# Changes to a minibinder for a LysR substrate-binding domain

The target is a LysR substrate-binding domain-containing protein from Pseudonocardia.

Target sequence: MASGELDFGVITTPAHPPGVGLRRVSLVEAPVGICVRDDDPLAGSDGVHWRDIDARPIVTMRSGTVLWELLHRNVAHPDVVVEATAARTVRVMVGQGAGLGIIARLDTTADVTGLVWIPLRDAPPLALCLTERRDSRPSRAALVVRQLIRARADEMVV

Starting binder sequence: MDEAIAILEVIEFLLADFSGIFKFDNKDDTYSLYYLDDNGEPRVITFDEEELDELAEVAEERLRR

Predicted structure:
């Protein structure tokens, strides 16, 4: 598929600065934490640290995601039993007993009941960032789609 | 219109998970949304100016909700 000039994009917190002619705008930040079943020993905790979970079976986001990188940066030999492509799959697998999940805080409990999300005190927040060209004015349609993306991202903070 | 709604739902799904990376490209009079699906496979949706206008209309309606 041929690609043209970037109009805009949405990425999670990248490790390096934006490319030439691009700018990055933070849309929303969400804390990173663990997702466990409500009968898990950790479920009553107000927060955990990486050392509290480094021996547990872990359901994580797939290689190439910021959450995968964060886990592997902070735990030397994580026991990863599942790599998922979506946070919803992480929650499902945790609910089925596969392990504890590493995910950003989400405002959804409708997908799987009986789960608890607990913040990781020694993890930085995860940011969704808009990347866009410095030198262009987007079309009306692109502006509307961008506004929808921002509005949806604002809802995720709650 | 049903296609535009489906495209917006893909975008909203990707945003909700903080797992999605997507971008819009514009080349000539076509626009492309690049993303990874639930299986981690790269996908592209292309649309022309008329389809983009439909997407914008649906997006405007959702903003008013």
């Amino acid at each position: 598929m041929a690609s043209g000039e970037l109009d805009f994009g949405v990425i999670t917190t990248p490790a390096h600065p934006p490319g030439v002619g691009l700018r990055r705008v933070s849309l929303v930040e969400a804390p990173v934490g663990i997702c466990v079943r409500d009968d898990d020993p950790l479920a009553g905790s107000d927060g955990v640290h990486w050392r509290d979970i480094d021996a547990r079976p872990i359901v994580t986001m797939r290689s190439g995601t910021v959450l995968w990188e964060l886990l592997h940066r902070n735990v030397a030999h994580p026991d990863v039993v599942v790599e998922a492509t979506a946070a919803r799959t992480v929650r499902v697998m945790v609910g089925q007993g596969a392990g504890l999940g590493i995910i950003a805080r989400l405002d959804t409990t409708a997908d799987v009941t009986g789960l608890v999300w607990i913040p990781l005190r020694d993890a930085p927040p995860l940011a969704l960032c808009l990347t866009e060209r410095r030198d262009s004015r987007p079309s009306r349609a692109a502006l509307v789609v961008r506004q929808l993306i921002r509005a949806r991202a604002d809802e995720m903070v709650v | 219109m049903d296609e535009a709604i489906a495209i917006l739902e893909v975008i909203e799904f990707l945003l909700a998970d903080f797992s999605g990376i997507f971008k819009f490209d514009n080349k000539d009079d076509t626009y492309s949304l690049y993303y990874l699906d639930d299986n981690g496979e790269p996908r592209v949706i292309t649309f022309d100016e008329e389809e983009l206008d439909e997407l914008a209309e649906v997006a405007e309606e959702r903003l008013r909700r």

All structures and effects described here come from a structure prediction model, not from measurement, and may not reflect real binding.

## 1. K23R

Binder K23, on the first strand, rests against target L6. Replacing it with arginine leaves predicted binding about the same, so the starting design remains the parent sequence, the best so far against which each variant is judged. The variant cannot be placed reliably on the target, but keeping a long, positive side chain may be why little changes.

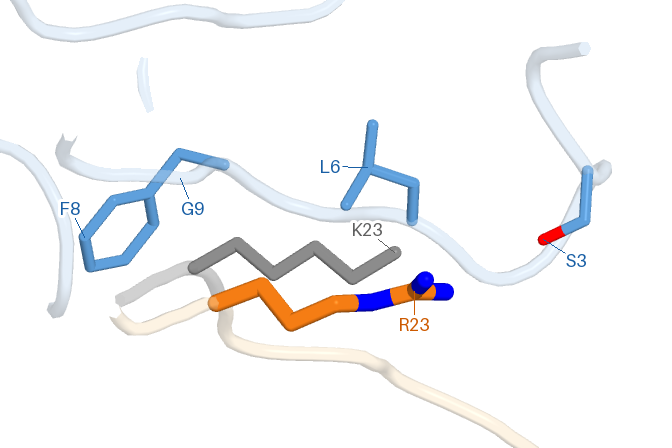
K23R beside target S3, L6, F8 and G9, with the old side chain in gray, the new one in orange and target residues in blue. Here and below, any dashes link polar atoms that lie close in one sampled model; only those that persist from model to model count as bonds in the text.

## 2. F13Y

In the binder's first helix, F13 lies against target R88. Tyrosine makes no appreciable difference to predicted binding and is not kept. Its placement is uncertain, though it retains an aromatic ring that could lie along the arginine.

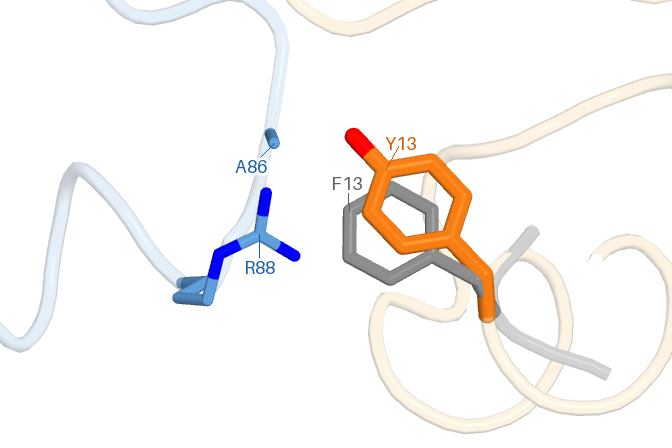
F13Y with target A86 and R88.

## 3. F24V

Binder F24, on the first strand, forms backbone hydrogen bonds with target D7 and F8 and contacts target F8 and V145. F24V is predicted to boost binding and becomes the parent sequence.

V24 keeps the contacts with target F8 and V145 and adds A141, although those backbone bonds are no longer seen. Elsewhere, binder L15 reaches target L128 and M156, binder E49 forms a salt bridge with target R140, and binder F13 leaves target R88. Valine favors strands, and its smaller size may let the binder settle better against the target's strand and helix.

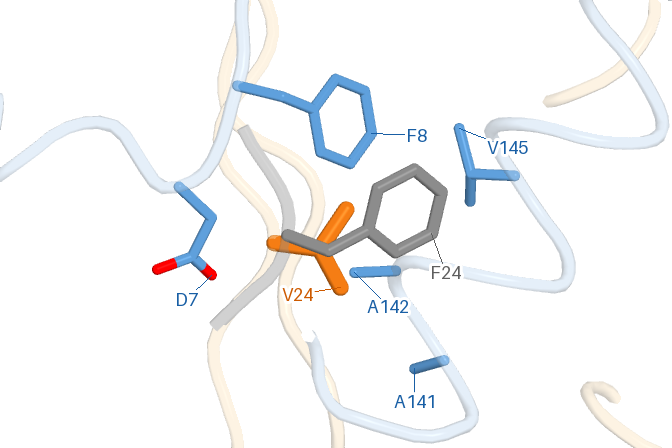
F24V with target D7, F8, A141, A142 and V145, the old binder superimposed on the new pose.

## 4. Y31E

Y31, on the binder's second strand, contacts target A141. The glutamate variant is a much poorer predicted binder and is dropped. No dependable pose emerges, but a charged group is probably a poor substitute for a ring covering a small nonpolar residue.

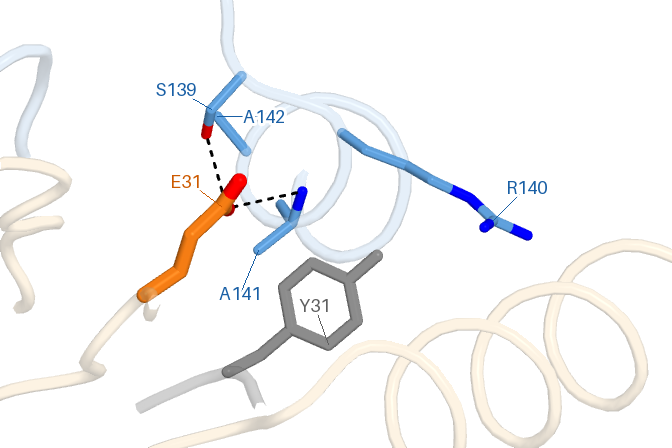
Y31E with target S139, R140, A141 and A142.

## 5. Y31R

Here the same binder tyrosine, next to target A141, becomes arginine. This change is predicted to diminish binding sharply, and Y31 stays. The pose is again unresolved. Since both charges fare badly, the likely cost is losing the tyrosine, whether at the interface or within the binder's fold.

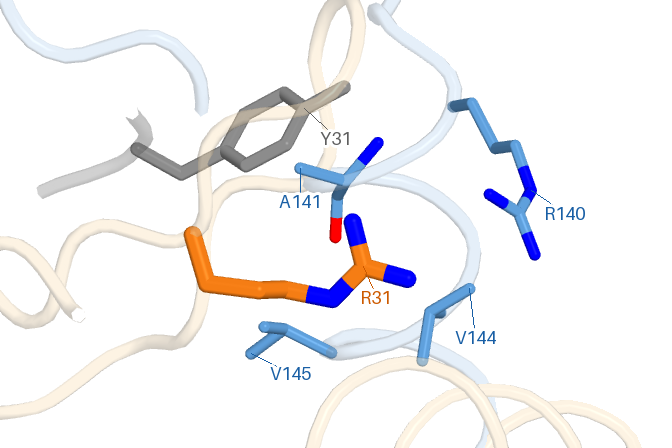
Y31R with target R140, A141, V144 and V145, the variant superimposed on the earlier design's pose.

## 6. E12W/V24R/Y34R/L52I

Binder E12 forms a salt bridge with target R152, and binder V24 sits among target F8, A141 and V145. On the binder's second strand, Y34 has no lasting partner on the target, while L52 in its second helix meets target R140, A141 and V144.

Together the changes are predicted to diminish binding greatly, and none is kept. The variant has no reliable pose. Removing a salt bridge and putting arginine in a nonpolar site are both plausible causes, but their effects cannot be separated.

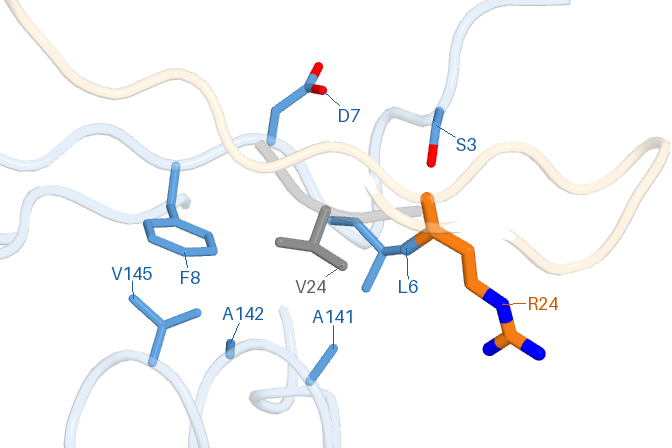
V24R with target S3, L6, D7, F8, A141, A142 and V145.

## 7. L15W/F22Q/Y31F/A56I

Binder L15 contacts target L128, I149, R152 and M156, and binder F22 contacts target V10 and I149. Y31 and A56 of the binder meet target A141 and V144, respectively.

The result is a far poorer predicted binder, which is discarded. Its position on the target is uncertain. Tryptophan and isoleucine may crowd their sites, and glutamine brings a polar group to a hydrophobic patch, but no single change can be blamed.

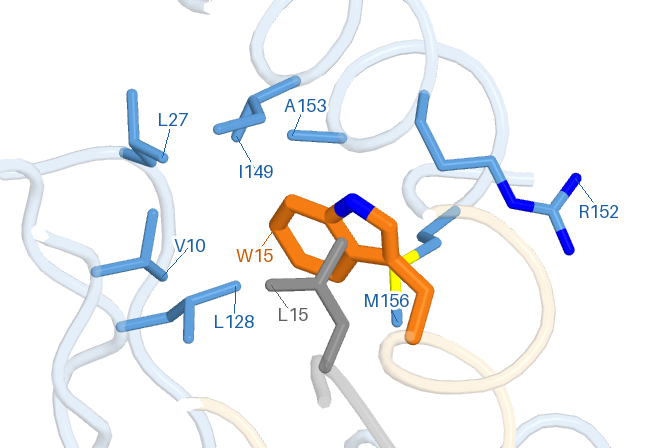
L15W with target V10, L27, L128, I149, R152, A153 and M156.

## 8. S19L

S19, in the loop after the binder's first helix, only grazes target T12. Leucine is predicted to diminish binding, so serine is retained. With no trustworthy pose, contacts do not explain the result, though the loop may prefer a small polar residue.

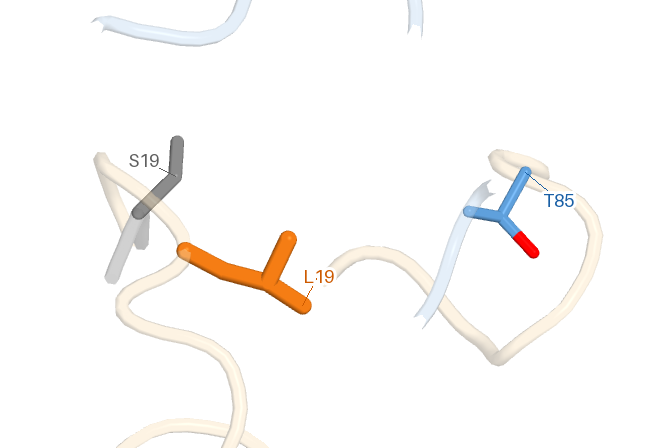
S19L with target T85.

## 9. S19A/F22Y/L52E/L55A

Binder S19 is marginally in reach of target T12, and binder F22 lies against target V10 and I149. In the binder's second helix, L52 contacts target R140, A141 and V144, and L55 contacts target L148.

This combination is a much poorer predicted binder and is set aside. The model cannot position it with confidence. The changes at 22, 52 and 55 add polarity or remove hydrophobic bulk, which may jointly weaken the fit against the target's nonpolar surface.

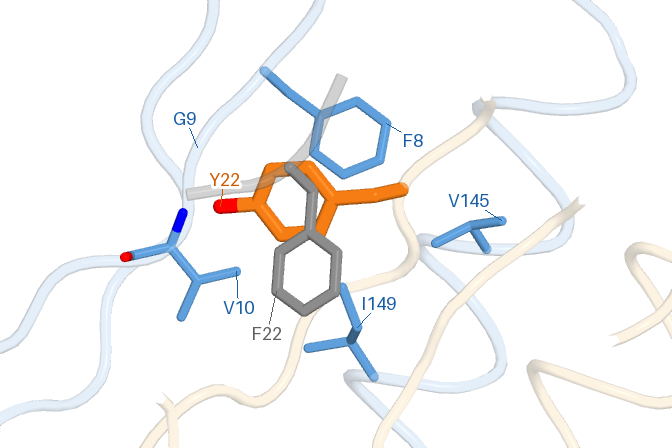
F22Y with target F8, G9, V10, V145 and I149, the variant superimposed on the earlier design's pose.

## 10. D38K

Binder D38, in a loop, makes only glancing contact with target R62 and T85. Reversing its charge has essentially no effect on predicted binding, and the parent sequence stands. K38 just brushes target T85, suggesting that the position contributes little in this pose.

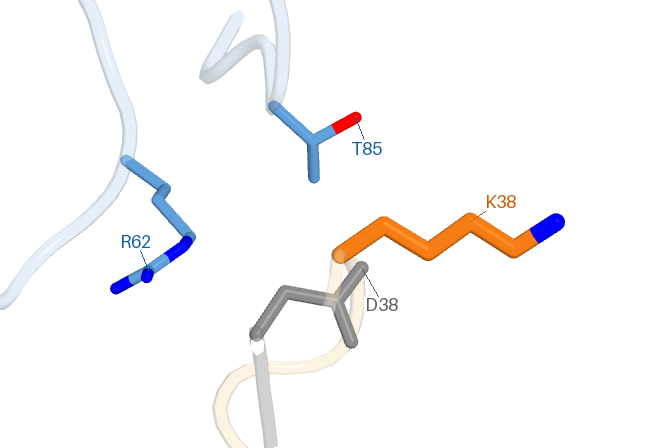
D38K with target R62 and T85.

## 11. E12D/D17N/F18L/F22I

In the binder's first helix, E12 pairs with target R152 and D17 contacts target A86. Binder F18, in the following loop, lies among target T12, A104, L106, L126 and L128, and binder F22 meets target V10 and I149. The variant is predicted to boost binding greatly and becomes the parent sequence.

D12 preserves the salt bridge. N17 still contacts target A86 and now hydrogen-bonds to the backbone of A87 and R88. L18 sits against target A87, L106 and L128, while I22 contacts target G9 and I149 and forms a backbone hydrogen bond with G9. Binder S19 and G20 gain hydrogen bonds to the backbone of target T85 and I11, respectively, and binder L14 reaches target I11. Binder L15 loses target I149, and binder V24 loses target F8.

Replacing the rings with smaller aliphatic groups may let the backbones approach and pair, but the gain belongs to the changes as a set.

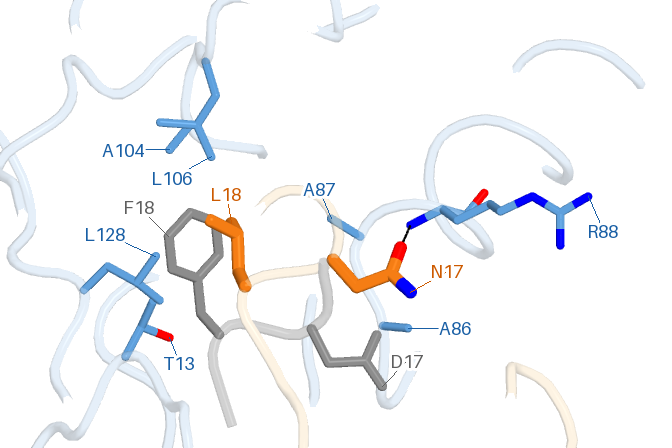
F18L and D17N with target T13, A86, A87, R88, A104, L106 and L128.

## 12. S32Y

S32, on the binder's second strand, has no persistent contact with the target. The tyrosine variant is a poorer predicted binder and is not carried forward. Y32 also finds no partner, while binder S19 loses its bond to target T85 and binder I22 loses its packing against target G9 and I149. The bulky ring may act indirectly by disturbing the binder's sheet.

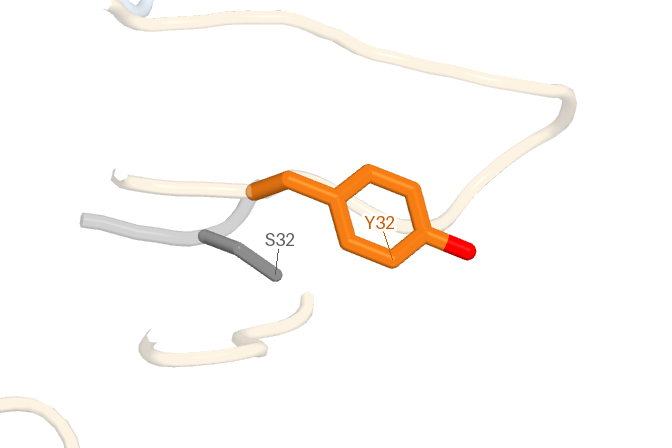
S32Y, with no target residue near enough to be drawn.

## 13. L14W/L18M/G20V/K23S

Binder L14 contacts target I11, and binder L18 contacts target A87, L106 and L128. On the binder's first strand, G20 pairs with the backbone of target I11 and K23 rests on target F8.

These changes are predicted to diminish binding severely and are rejected. No reliable pose is found. Added bulk at 14 and 20 could obstruct the close approach to target I11, although neither change is tested alone.

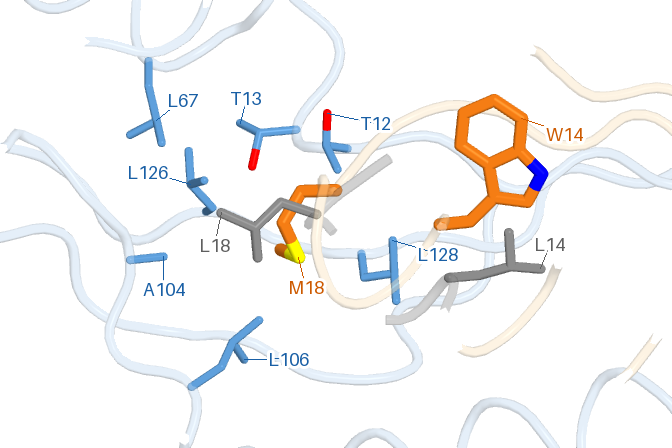
L18M and L14W with target T12, T13, L67, A104, L106, L126 and L128.

## 14. D38W

In the current parent sequence, binder D38 forms a salt bridge with target R88. Tryptophan here gives a far poorer predicted binder and is not kept.

W38 only skims target T85. Binder L14 loses target I11, binder N17 loses its backbone pairing with target A87, and binder L18 trades target A87 for L126. The missing salt bridge is a likely cause. It was absent when D38K was tried, which may explain the tolerance seen then.

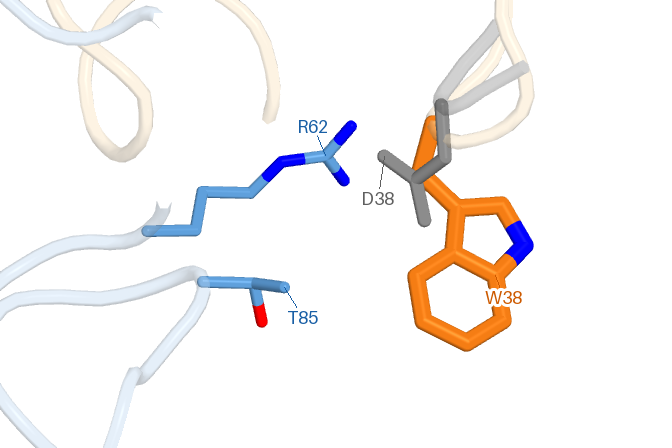
D38W with target R62 and T85, the old binder superimposed on the new pose.

## 15. D38E

This change lengthens the binder aspartate that pairs with target R88 while preserving its charge. It is predicted to diminish binding substantially, so D38 remains.

E38 makes no salt bridge and has only slight contact with target T85. Binder L18 loses target A87, binder S19 loses its bond to target T85, and binder I22 shifts from target G9 to F8. Charge alone seems insufficient, and the pairing probably depends on aspartate's shorter reach.

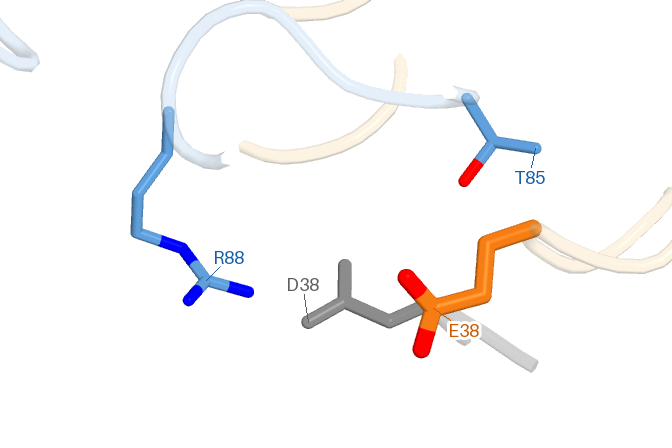
D38E with target T85 and R88.

## 16. S19V/K23R/D25S/N26S

Binder S19 hydrogen-bonds to the backbone of target T85. Along the binder's first strand, K23 contacts target F8, D25 contacts target L6, and N26 hydrogen-bonds to target S3. The variant is a poorer predicted binder, and the parent sequence is unchanged.

V19 meets target M61 and R23 meets target L6, while both new serines make only faint contacts. Binder L14 moves from target I11 to L128, binder L18 loses target A87, and binder N17 bonds differently to that alanine. Binder V24 regains target F8. Losing the hydrogen bonds at 19 and 26 may outweigh the new packing, but the individual effects are unknown.

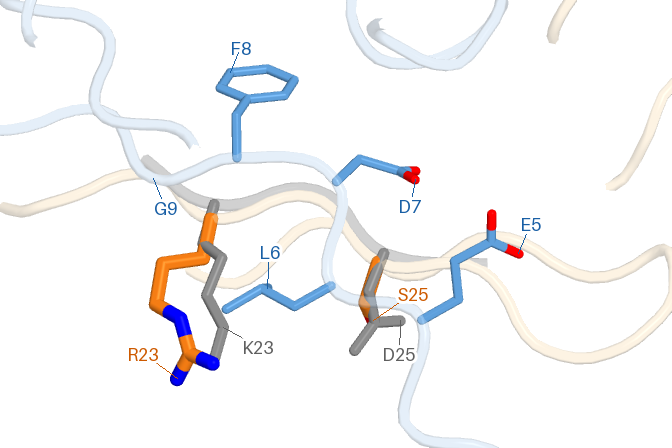
K23R and D25S with target E5, L6, D7, F8 and G9, the old binder superimposed on the new pose.

## 17. A16E

A16, in the binder's first helix, lies at the edge of contact with target A87, R91, T108 and M156. Glutamate is predicted to boost binding, and this variant becomes the parent sequence.

E16 rests against target A87, forms a salt bridge with R91 and hydrogen-bonds to T108. Binder N17 gains target M61 and exchanges its backbone pairing with target A87 for another hydrogen bond to that backbone. Binder L18 leaves target A87 and L106 and reaches L67. The longer acidic side chain probably helps by engaging polar groups that alanine cannot.

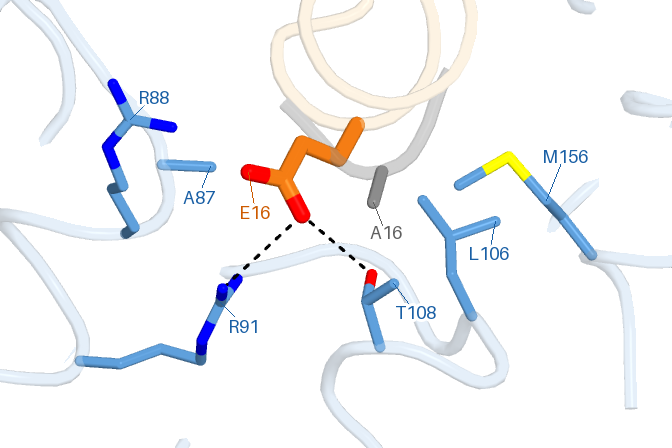
A16E with target A87, R88, R91, L106, T108 and M156.

## 18. D29G

D29, in a binder loop, has no consistent contact with the target. With glycine, the design is a much poorer predicted binder, so the change is discarded.

G29 likewise has no partner. Binder E16 loses its bond to target T108, binder L18 loses target L67, and binder V24 loses target A141. New contacts from binder L14 to target L128 and binder K27 to target E5 do not compensate. Glycine may loosen the loop that positions the binder's strands, though the contacts do not establish this.

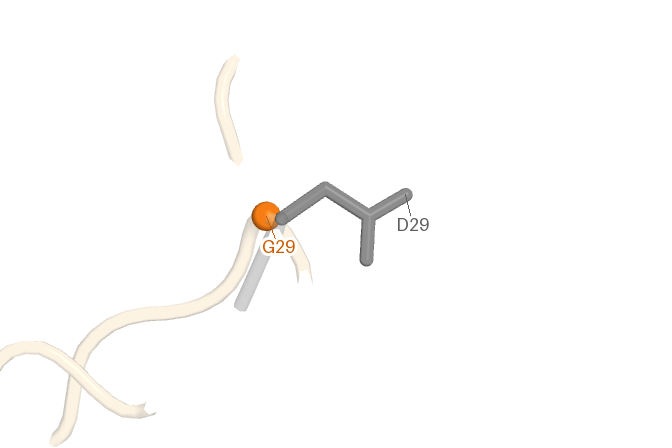
D29G, with the old binder superimposed on the new pose and no target residue near enough to be drawn.

## The final design and what the target favors

The best design is variant 17, which carries E12D/A16E/D17N/F18L/F22I/F24V. It is a far better predicted binder than the starting design, and its interface is modelled with confidence.

Final binder sequence: MDEAIAILEVIDFLLENLSGIIKVDNKDDTYSLYYLDDNGEPRVITFDEEELDELAEVAEERLRR

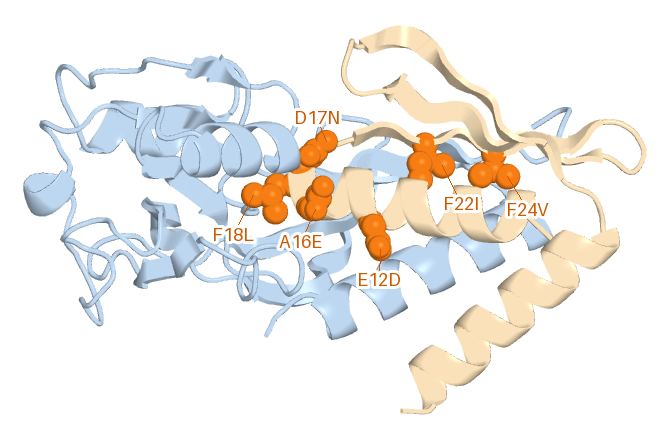
The final complex, with the target in pale blue, the binder in pale orange and side chains that differ from the start as orange spheres.

The predictions favor broad hydrophobic coverage of the target helix running through A141, V144, V145, L148 and I149. Binder L8, I11, V24, Y31, L33, L52, L55, A56, V58 and A59 supply it, while binder L15 covers target A153 and M156, and binder L18 meets target L67, A104 and L128. Compact aliphatic side chains appear to suit positions 18, 22 and 24, although only valine at 24 is tested alone. Position 31 favors tyrosine over either charged residue tried.

Around this surface, the predictions favor acidic side chains that reach the target's arginines: binder D12 to R152, E16 to R91, D38 to R88, and E49 and D53 to R140. Length matters, since glutamate suits position 16 but cannot replace aspartate at 38. Binder N17 adds a hydrogen bond to the target backbone at A87, and binder R62 and R65 pair with target E155.

The predictions disfavor charges in the nonpolar patches, leucine at binder position 19, and combinations that add bulk at close contacts. They also disfavor tyrosine at 32 and glycine at 29, where residues away from the target probably help hold the binder in shape.